A minibinder against a helical surface of an alpha/beta hydrolase

The binder covered a mostly helical surface of an alpha/beta hydrolase, where aromatic and aliphatic side chains lay beside a few charged ones. Structures and outcomes alike were computed rather than measured, and may be mistaken.

Target sequence: MSELPDLFTGFESQLVSTVGADIFLRHGGNGAAVLLLHGYPQTHACWHRVAAELAQSHTVVAMDLRGYGRSSMPAGDADHLLYSKRAMAADCIEVMKALGHDQFSVVSHDRGARVGYRLALDHPNAVEKLVVLDIVPTSDAWLAMDHAGAMSKFHWTFLSQPAPMPEALIAADPDAWHEHLLKSWNASGGLSVFDETALEHYRRSYRRRECIHAMSEDYRAGVTIDFQLDLADQKAGRKISCPTLALWGQQRSLGTVSNTLPVWEKWCERVEGKPIQSGHFLAEENPKDTLSAILPFLQG

Starting binder, 71 residues: MTKEELLKKIDEVADEVDKIPKMTEGQKALVKFFIGFHADEVRDPDFTQPAEELMARVFKVVNAFHEFFLN

Computed backbone of the complex, before any changes:
């Protein structure tokens, strides 16, 4: 495959081996470390409109999650543990340690934000600050799902069906499926909001059979092990101890229930939040307002 | 071929899916749901793909569902 134009000018590329995966990342800047975690069905490229600005005051690490982009895509397991948000969070710890960062902040979106809050719960001494974009925690999202939620989150139930049904069906035309989702979740309803090079990063990822399978394993873990871990944490009264910022899209949010901030207050010792004029893809649709919220929070 | 003619061809494929005697009503609904994404592509003002290429994608999806559901 030909090289794509560089969306992260001045950043370096690196591949870091963890216990469970080989993780591709871009990194740049100086200062306190910030890890950027993309979601479904994207790659690290989703950060291209905000990464350079963050790098003016931070060491920025934008990684591809296991199963996505240029990271390795292990096949998974019968119990979906390899794609648990706990296993994916452990990748983050190993990556950041390999880069010399025992402590760091996290800015995370969609499935990456599920990794992010699990990371903060499991490794409270590593995560200095947490930003979650356009989600509520997995167990809250499932338990609140009514008819309207089931329609807007159809991919939750579809991707979670037993292998190989969703894989075979999506692989018949990966572009039709994934572009439908990308159009449906942004405020404009079309693809023009996405940079053409960023779209090609996503396409090169989600056209691969291994990626289609890994992404279903991600959601299968969500409805099984991740759901149970969330219930256990809530029953135990376990809270995220670091300062947390929750942002959500005002127009076509997938992660927002009616009272997004009250949900996060159950999970966090200290949380603040607000809507952004955007659909689901905050950093791409409204990088200016997203940065205006994130930068003061990270610095303060 | 016009967008209206292409949309009608997709509707004709949906009608043929309804006639597949070995598929359940749920299986037929899934096939029609998926090819509905192709119809949405055609309705997009920016749609420029040749009609033959789009229809090849529609048939590939139907064939994959047929093989998966009916072995």
């Amino acid at each position: 495959m030909s090289e794509l134009p560089d969306l992260f000018t001045g950043f370096e590329s690196q591949l870091v081996s963890t216990v469970g995966a080989d993780i591709f990342l871009r990194h740049g800047g100086n200062g306190a470390a910030v890890l950027l975690l993309h979601g479904y069905p994207q790659t690290h490229a989703c950060w291209h409109r905000v990464a350079a600005e963050l790098a003016q005051s931070h060491t920025v690490v934008a990684m591809d999650l296991r199963g996505y982009g240029r990271s390795s895509m292990p096949a998974g397991d019968a119990d979906h543990l390899l794609y648990s948000k706990r296993a994916m969070a452990a990748d983050c710890i190993e990556v950041m340690k390999a880069l010399g960062h025992d402590q760091f902040s996290v800015v995370s979106h969609d499935r990456g934000a599920r990794v992010g809050y699990r990371l903060a719960l499991d490794h409270p001494n590593a995560v200095e600050k947490l930003v979650v974009l356009d989600i509520v925690p997995t167990s809250d999202a499932w338990l609140a799902m009514d008819h309207a939620g089931a329609m807007s989150k159809f991919h939750w139930t579809f991707l979670s069906q037993p292998a190989p049904m969703p894989e075979a069906l999506i692989a018949a035309d990966p572009d039709a499926w994934h572009e439908h989702l990308l159009k449906s979740w942004n405020a404009s309803g079309g693809l023009s909001v996405f940079d053409e090079t960023a779209l090609e990063h996503y396409r090169r990822s989600y056209r691969r059979r291994e990626c289609i399978h890994a992404m279903s394993e991600d959601y299968r873990a969500g409805v099984t092990i991740d759901f149970q871990l969330d219930l256990a944490d809530q029953k135990a009264g376990r809270k995220i101890s670091c300062p947390t910022l929750a942002l959500w899209g005002q127009q076509r949010s997938l992660g927002t229930v009616s009272n997004t901030l009250p949900v996060w207050e159950k999970w966090c010792e200290r949380v603040e939040g607000k809507p952004i004029q955007s659909g689901h893809f905050l950093a791409e649709e409204n990088p200016k307002d997203t940065l205006s919220a994130i930068l003061p929070f990270l610095q303060g | 071929m016009t967008k209206e003619e292409l949309l009608k061809k997709i509707d004709e494929v949906a009608d043929e899916v309804d006639k597949i005697p070995k598929m359940t009503e749920g299986q037929k609904a899934l096939v029609k749901f998926f090819i509905g994404f192709h119809a949405d592509e055609v309705r997009d003002p920016d749609f420029t793909q040749p009609a033959e290429e789009l229809m090849a994608r529609v048939f590939k999806v139907v064939n994959a569902f047929h093989e998966f559901f009916l072995n």

Each variant was made from and compared with the incumbent, the best design so far. All edits were to the binder.

1. Phe37Thr+Asp40His+Arg57Lys changed helices 2 and 3. Phe37 had rested on target Ala176, Trp177 and His180, Asp40 had grazed His180, and Arg57 had formed a salt bridge with target Asp173. Introducing these edits decreased predicted affinity. The variant could not be placed reliably on the target, perhaps because threonine is too small to replace the ring.

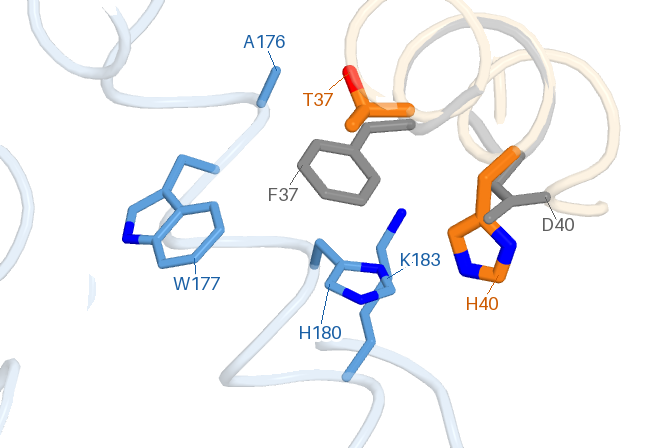
Phe37Thr+Asp40His laid onto the incumbent's pose near target Ala176, Trp177, His180 and Lys183, with old side chains gray, new ones orange and target residues blue. Each close-up shows one of several predicted models, with close polar atoms joined by dashes; only those that persist from model to model count as bonds in the text.

2. Phe65Ile replaced a helix 3 ring that lay against target Leu169. The predicted consequence for complex formation was a loss. The binding geometry became uncertain, suggesting that a shorter, branched side chain could not substitute for the ring.

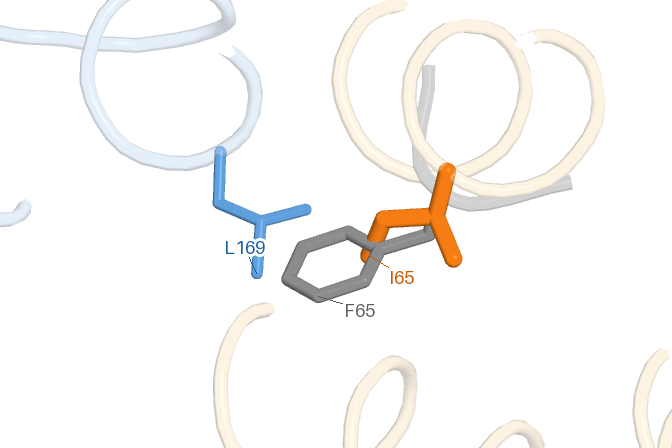
Phe65Ile beside target Leu169.

3. Glu41Met replaced a helix 2 carboxylate close to target Glu179. Engineered into the incumbent, it greatly tightened predicted binding and was kept. Met41 settled against target Ala176, so the edit probably both relieved charge repulsion and added nonpolar contact.

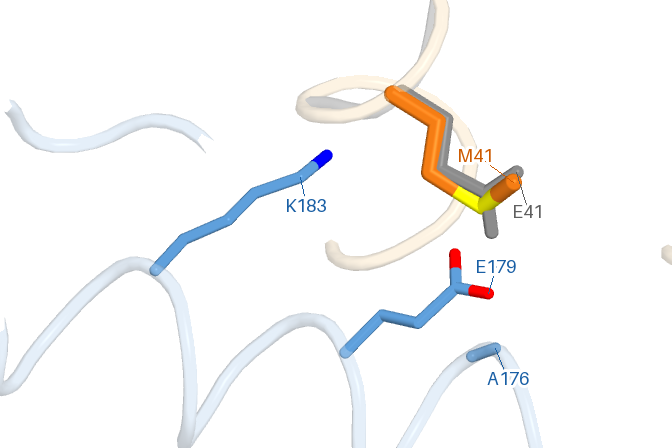
Glu41Met with target Ala176, Glu179 and Lys183.

4. Arg43Gly+Val61Leu+Phe68Tyr altered an arginine without a lasting target partner, a valine on target Ala172 and a ring on target Pro164, Met165 and Ala168. Introducing them sharply decreased predicted affinity. Leu61 only brushed target Leu169 and Ala172, while Tyr68 retained just Met165. Poorer packing or a helix destabilized by glycine could have been responsible.

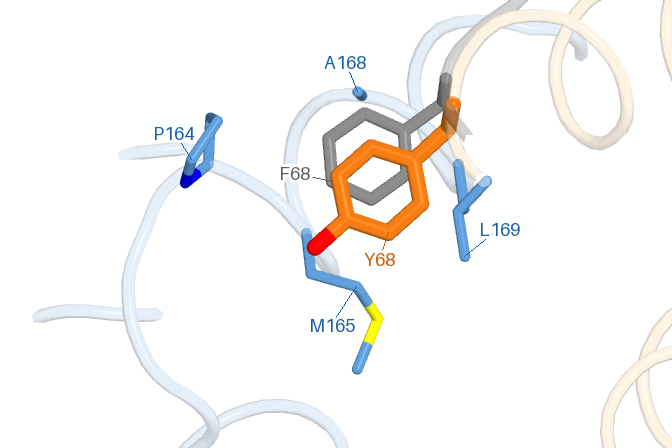
Phe68Tyr with target Pro164, Met165, Ala168 and Leu169.

5. Lys60Leu changed a helix 3 residue that skimmed target Ala172. The computed result for complex formation was a large loss. Leu60 made no persistent contact, but so light a touch hardly explained the drop. The positive charge may have been useful near target Asp173.

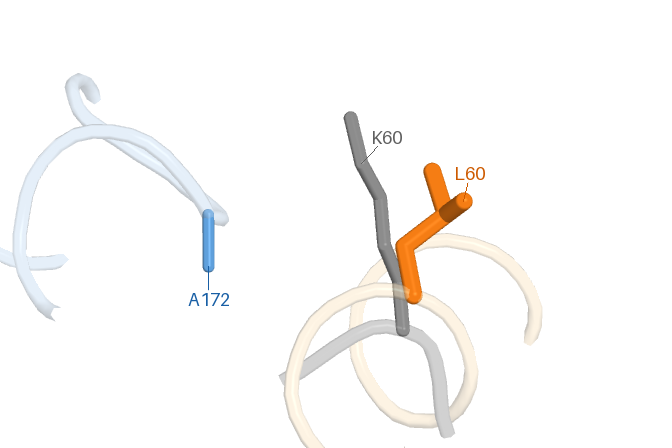
Lys60Leu beside target Ala172.

6. His38Tyr replaced a helix 2 residue that hydrogen-bonded to target Asp173 and leaned on Ala176. Built into the incumbent, it tightened modelled binding and was carried forward. Tyr38 kept both interactions, although binder Asp44 lost its salt bridge to target Lys183. The contacts alone did not explain the gain.

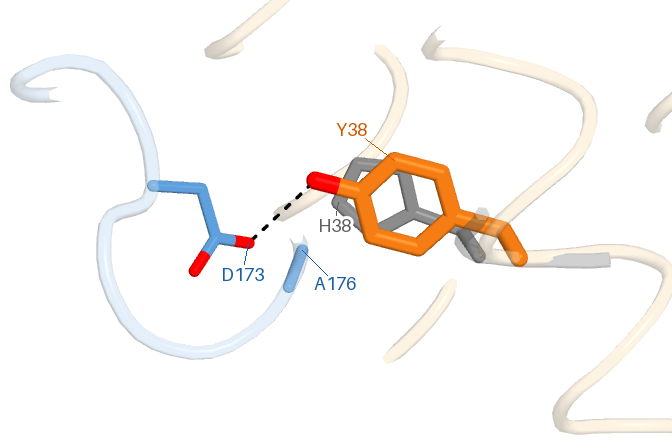
His38Tyr with target Asp173 and Ala176.

7. Phe68Lys put a charge where the ring now touched target Pro164 and Met165. Introducing it decreased expected affinity. Lys68 lay against target Ala168 and Leu169 instead, a nonpolar patch that probably offered little compensation for drawing a charged group away from water.

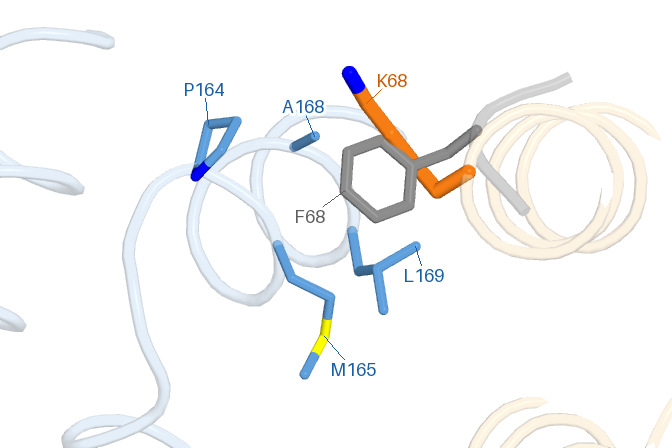
Phe68Lys with target Pro164, Met165, Ala168 and Leu169.

8. Phe33Tyr+His66Lys+Phe68Ile edited the same ring, along with Phe33, which sat on target Phe154, and His66, which had no stable target contact. The predicted consequence was a gain, and all three edits stayed. Tyr33 kept Phe154 and added a hydrogen bond to target His180, while Ile68 fitted against target Met165, Ala168 and Leu169. Either could have helped, but no edit was tested alone.

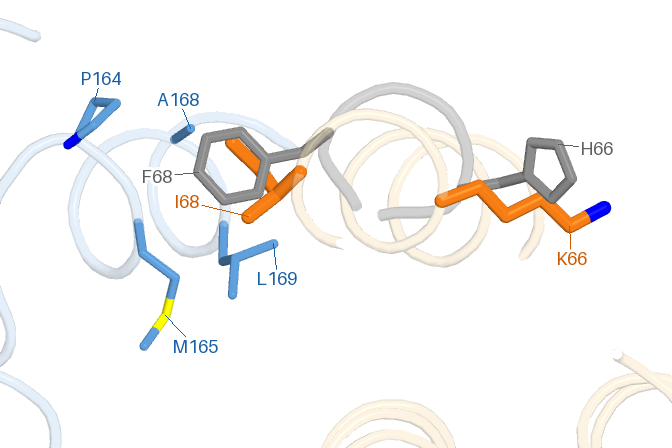
His66Lys+Phe68Ile with target Pro164, Met165, Ala168 and Leu169.

9. Phe34Trp+Met41Tyr+Lys60Asp changed a ring against target Phe158 and Trp177, a methionine on target Ala176 and a lysine now resting on target Ala172. Engineered into the incumbent, the edits greatly loosened predicted binding. Trp34 and Tyr41 kept those partners, and Tyr41 hydrogen-bonded to target Glu179, but Asp60 lost contact and binder Leu30 left Phe158. Removing Lys60 was a plausible cause, as in variant 5, though the bulkier rings may have contributed.

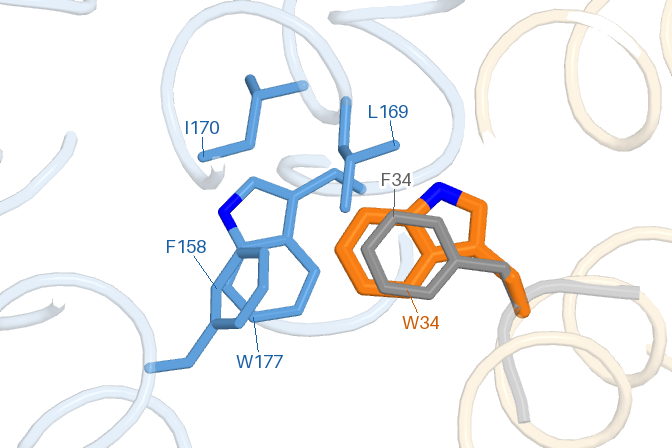
Phe34Trp among target Phe158, Leu169, Ile170 and Trp177.

10. Gln49Glu altered a loop residue that did not engage the target. Introducing it left predicted affinity essentially unchanged, and it was not kept. Glu49 also found no partner, so its charge was probably too remote to matter.

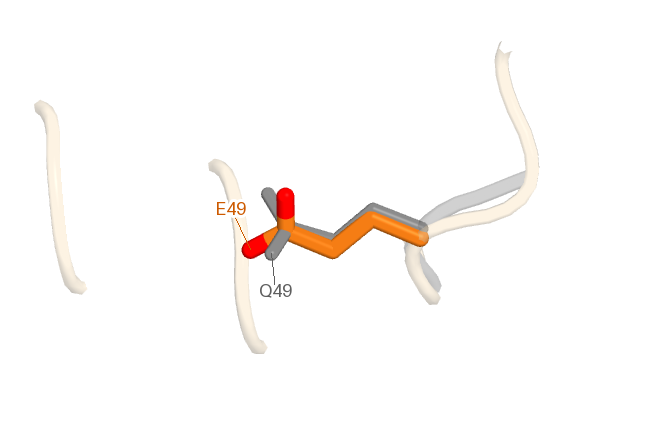
Gln49Glu, with no target residue near enough to draw.

11. Met23Phe+Glu25Pro changed a loop residue and one near the start of helix 2, neither in steady contact with the target. The modelled effect on complex formation was a gain, and both were retained. The new residues also stayed off the target, but binder Phe34 gained contact with target Leu169, and binder Phe69 with target Met165. The effect was presumably indirect, perhaps through proline stiffening the helix start or phenylalanine bracing the loop.

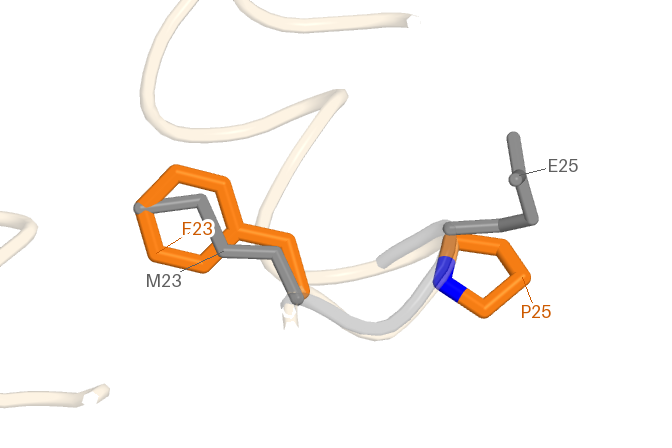
Met23Phe+Glu25Pro, with no target residue close enough to show.

12. Tyr33Ile+Phe37Met+Ile68Phe replaced the tyrosine on target Phe154 and His180, the ring on target Ala176, Trp177 and His180, and the isoleucine on target Met165, Ala168 and Leu169. Placed in the incumbent, they loosened computed binding. Ile33 lacked the hydrogen bond, Met37 kept the same partners, and Phe68 returned to target Pro164 and Met165. Binder Lys60 also left target Ala172. Undoing much of variant 8 may have accounted for the decline.

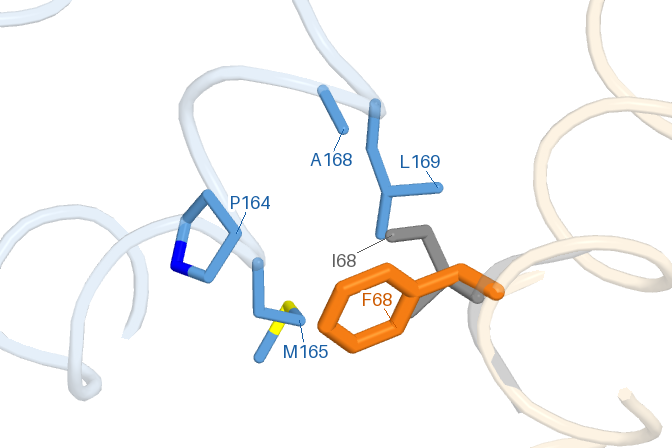
Ile68Phe with target Pro164, Met165, Ala168 and Leu169.

13. Glu52Asp shortened a helix 3 side chain outside the interface. Introducing it left expected affinity about the same, and the incumbent stood. Asp52 kept the charge and likewise stayed clear of the target, which probably explained the tolerance.

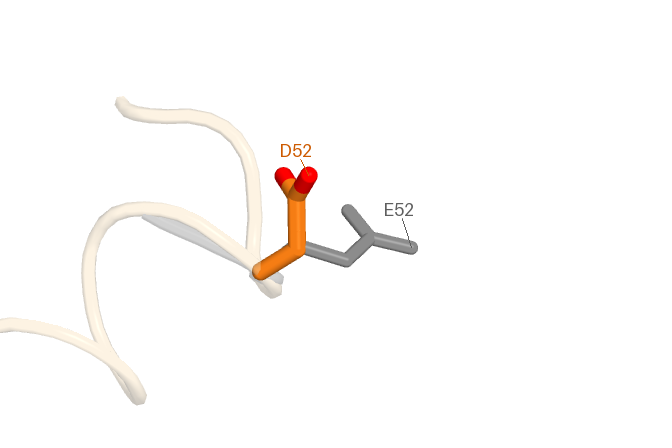
Glu52Asp, with no target residue within drawing distance.

14. Phe37Ile+Met41Glu+Ala64Lys changed the ring on target Ala176, Trp177 and His180, the methionine on Ala176, and an alanine grazing target Ala168, Leu169 and Ala172. The predicted consequence was a loss. Ile37 kept the ring's partners and Lys64 packed more closely, but Glu41 only brushed target Ala176 and Lys183. Binder Leu30 reached target Met165, binder Asp44 regained its salt bridge, and binder Lys60 hydrogen-bonded to the Ala172 backbone. Restoring the acid or removing the ring may have outweighed these additions.

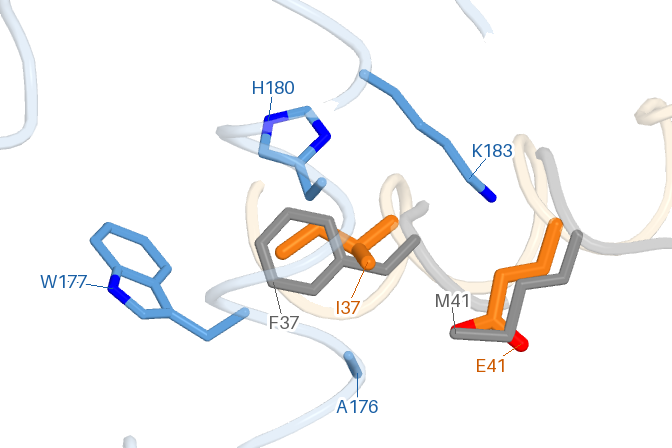
Phe37Ile+Met41Glu with target Ala176, Trp177, His180 and Lys183.

15. Tyr33Ala+Arg57Lys+Phe69Arg replaced the tyrosine on target Phe154 and His180, the arginine paired with target Asp173, and the ring on target Met165. Engineered into the incumbent, they loosened predicted binding. Ala33 kept only Phe154, Lys57 scarcely reached Asp173, and Arg69 grazed target Pro164. Binder Phe37 traded target Ala176 for Phe154, while binder Gln27 and Leu30 met target Met165 and Gln161, respectively. This apparently did not repay the lost hydrogen bond, salt bridge and packing.

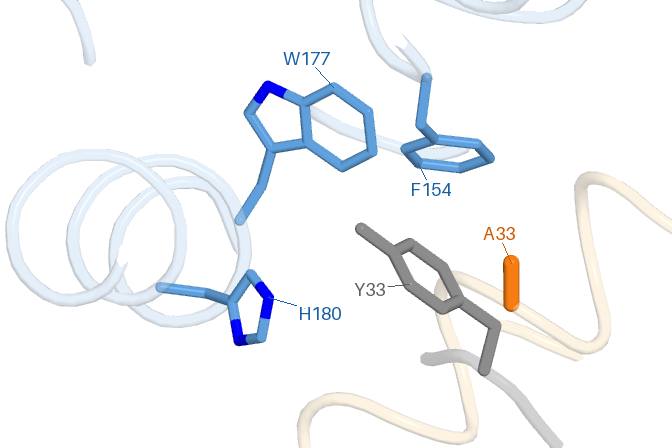
Tyr33Ala with target Phe154, Trp177 and His180.

16. Gln49Glu was tried on the newer incumbent, where the glutamine still had no target partner. Introducing it left modelled affinity much as before, and it was set aside. Glu49 again seemed too distant to influence the interface.

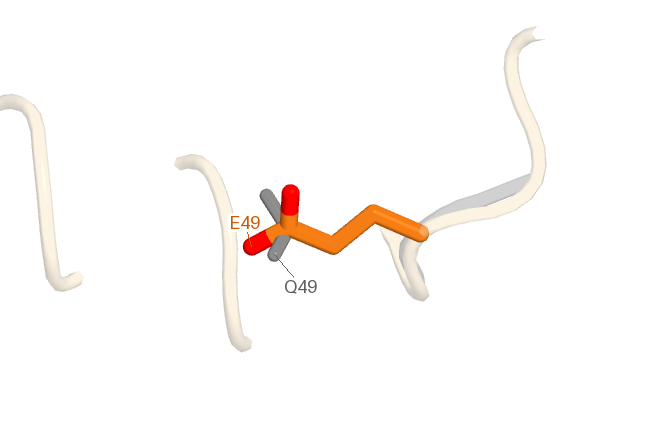
Gln49Glu, with no target residue nearby to draw.

17. Glu52Asp+Phe59Asn changed two helix 3 residues without lasting target contacts. The predicted consequence for complex formation was no appreciable difference, and neither was kept. Both replacements stayed outside the interface, likely the reason that even losing a ring was tolerated.

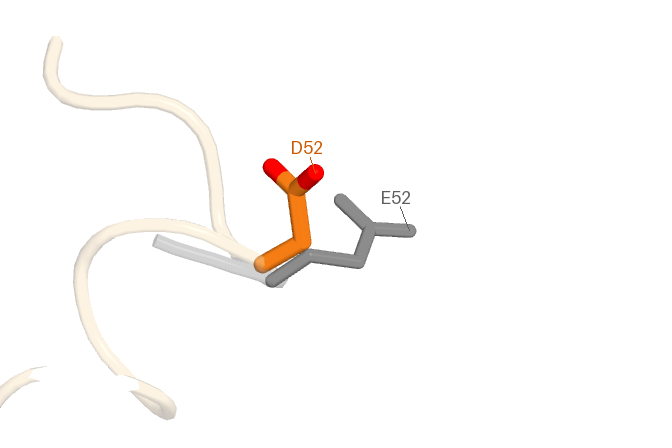
Glu52Asp, with no target residue close enough to appear.

The best design was variant 11, carrying Met23Phe+Glu25Pro+Phe33Tyr+His38Tyr+Glu41Met+His66Lys+Phe68Ile. It was predicted to bind far better than the starting binder, with a confidently modelled interface.

Final sequence: MTKEELLKKIDEVADEVDKIPKFTPGQKALVKYFIGFYADMVRDPDFTQPAEELMARVFKVVNAFKEIFLN

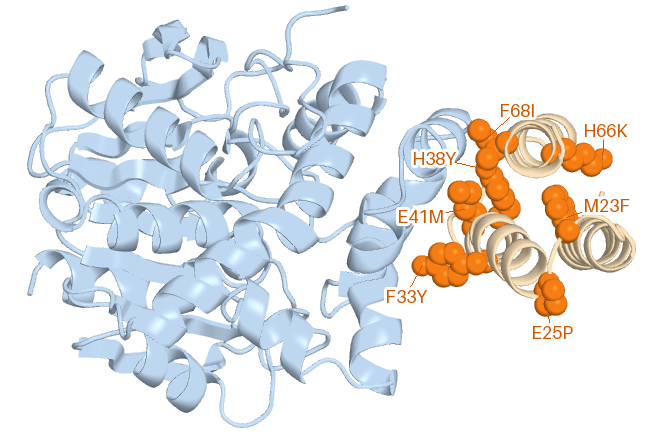
The final complex, with the target pale blue, the binder pale orange and side chains that differ from the start as orange spheres.

The predictions favored a largely nonpolar face formed by binder helices 2 and 3. On helix 2, this meant Leu30 on target Phe154 and Phe158, Phe34 and Phe37 around target Trp177, and methionine rather than an acid at 41, near target Glu179. Tyrosines at 33 and 38 combined packing with hydrogen bonds to target His180 and Asp173, respectively.

On helix 3, they favored Arg57 paired with target Asp173, Lys60 on target Ala172, and hydrophobic Phe65, Ile68 and Phe69 over the patch formed by target Met165, Ala168 and Leu169. Away from the interface, Phe23 and Pro25 were favored as a pair. Single edits argued against glutamate at 41, leucine at 60, isoleucine at 65 and lysine at 68. Replacing Tyr33, Phe37 or Arg57 also accompanied weaker predicted binding, though those edits were only tried in combinations.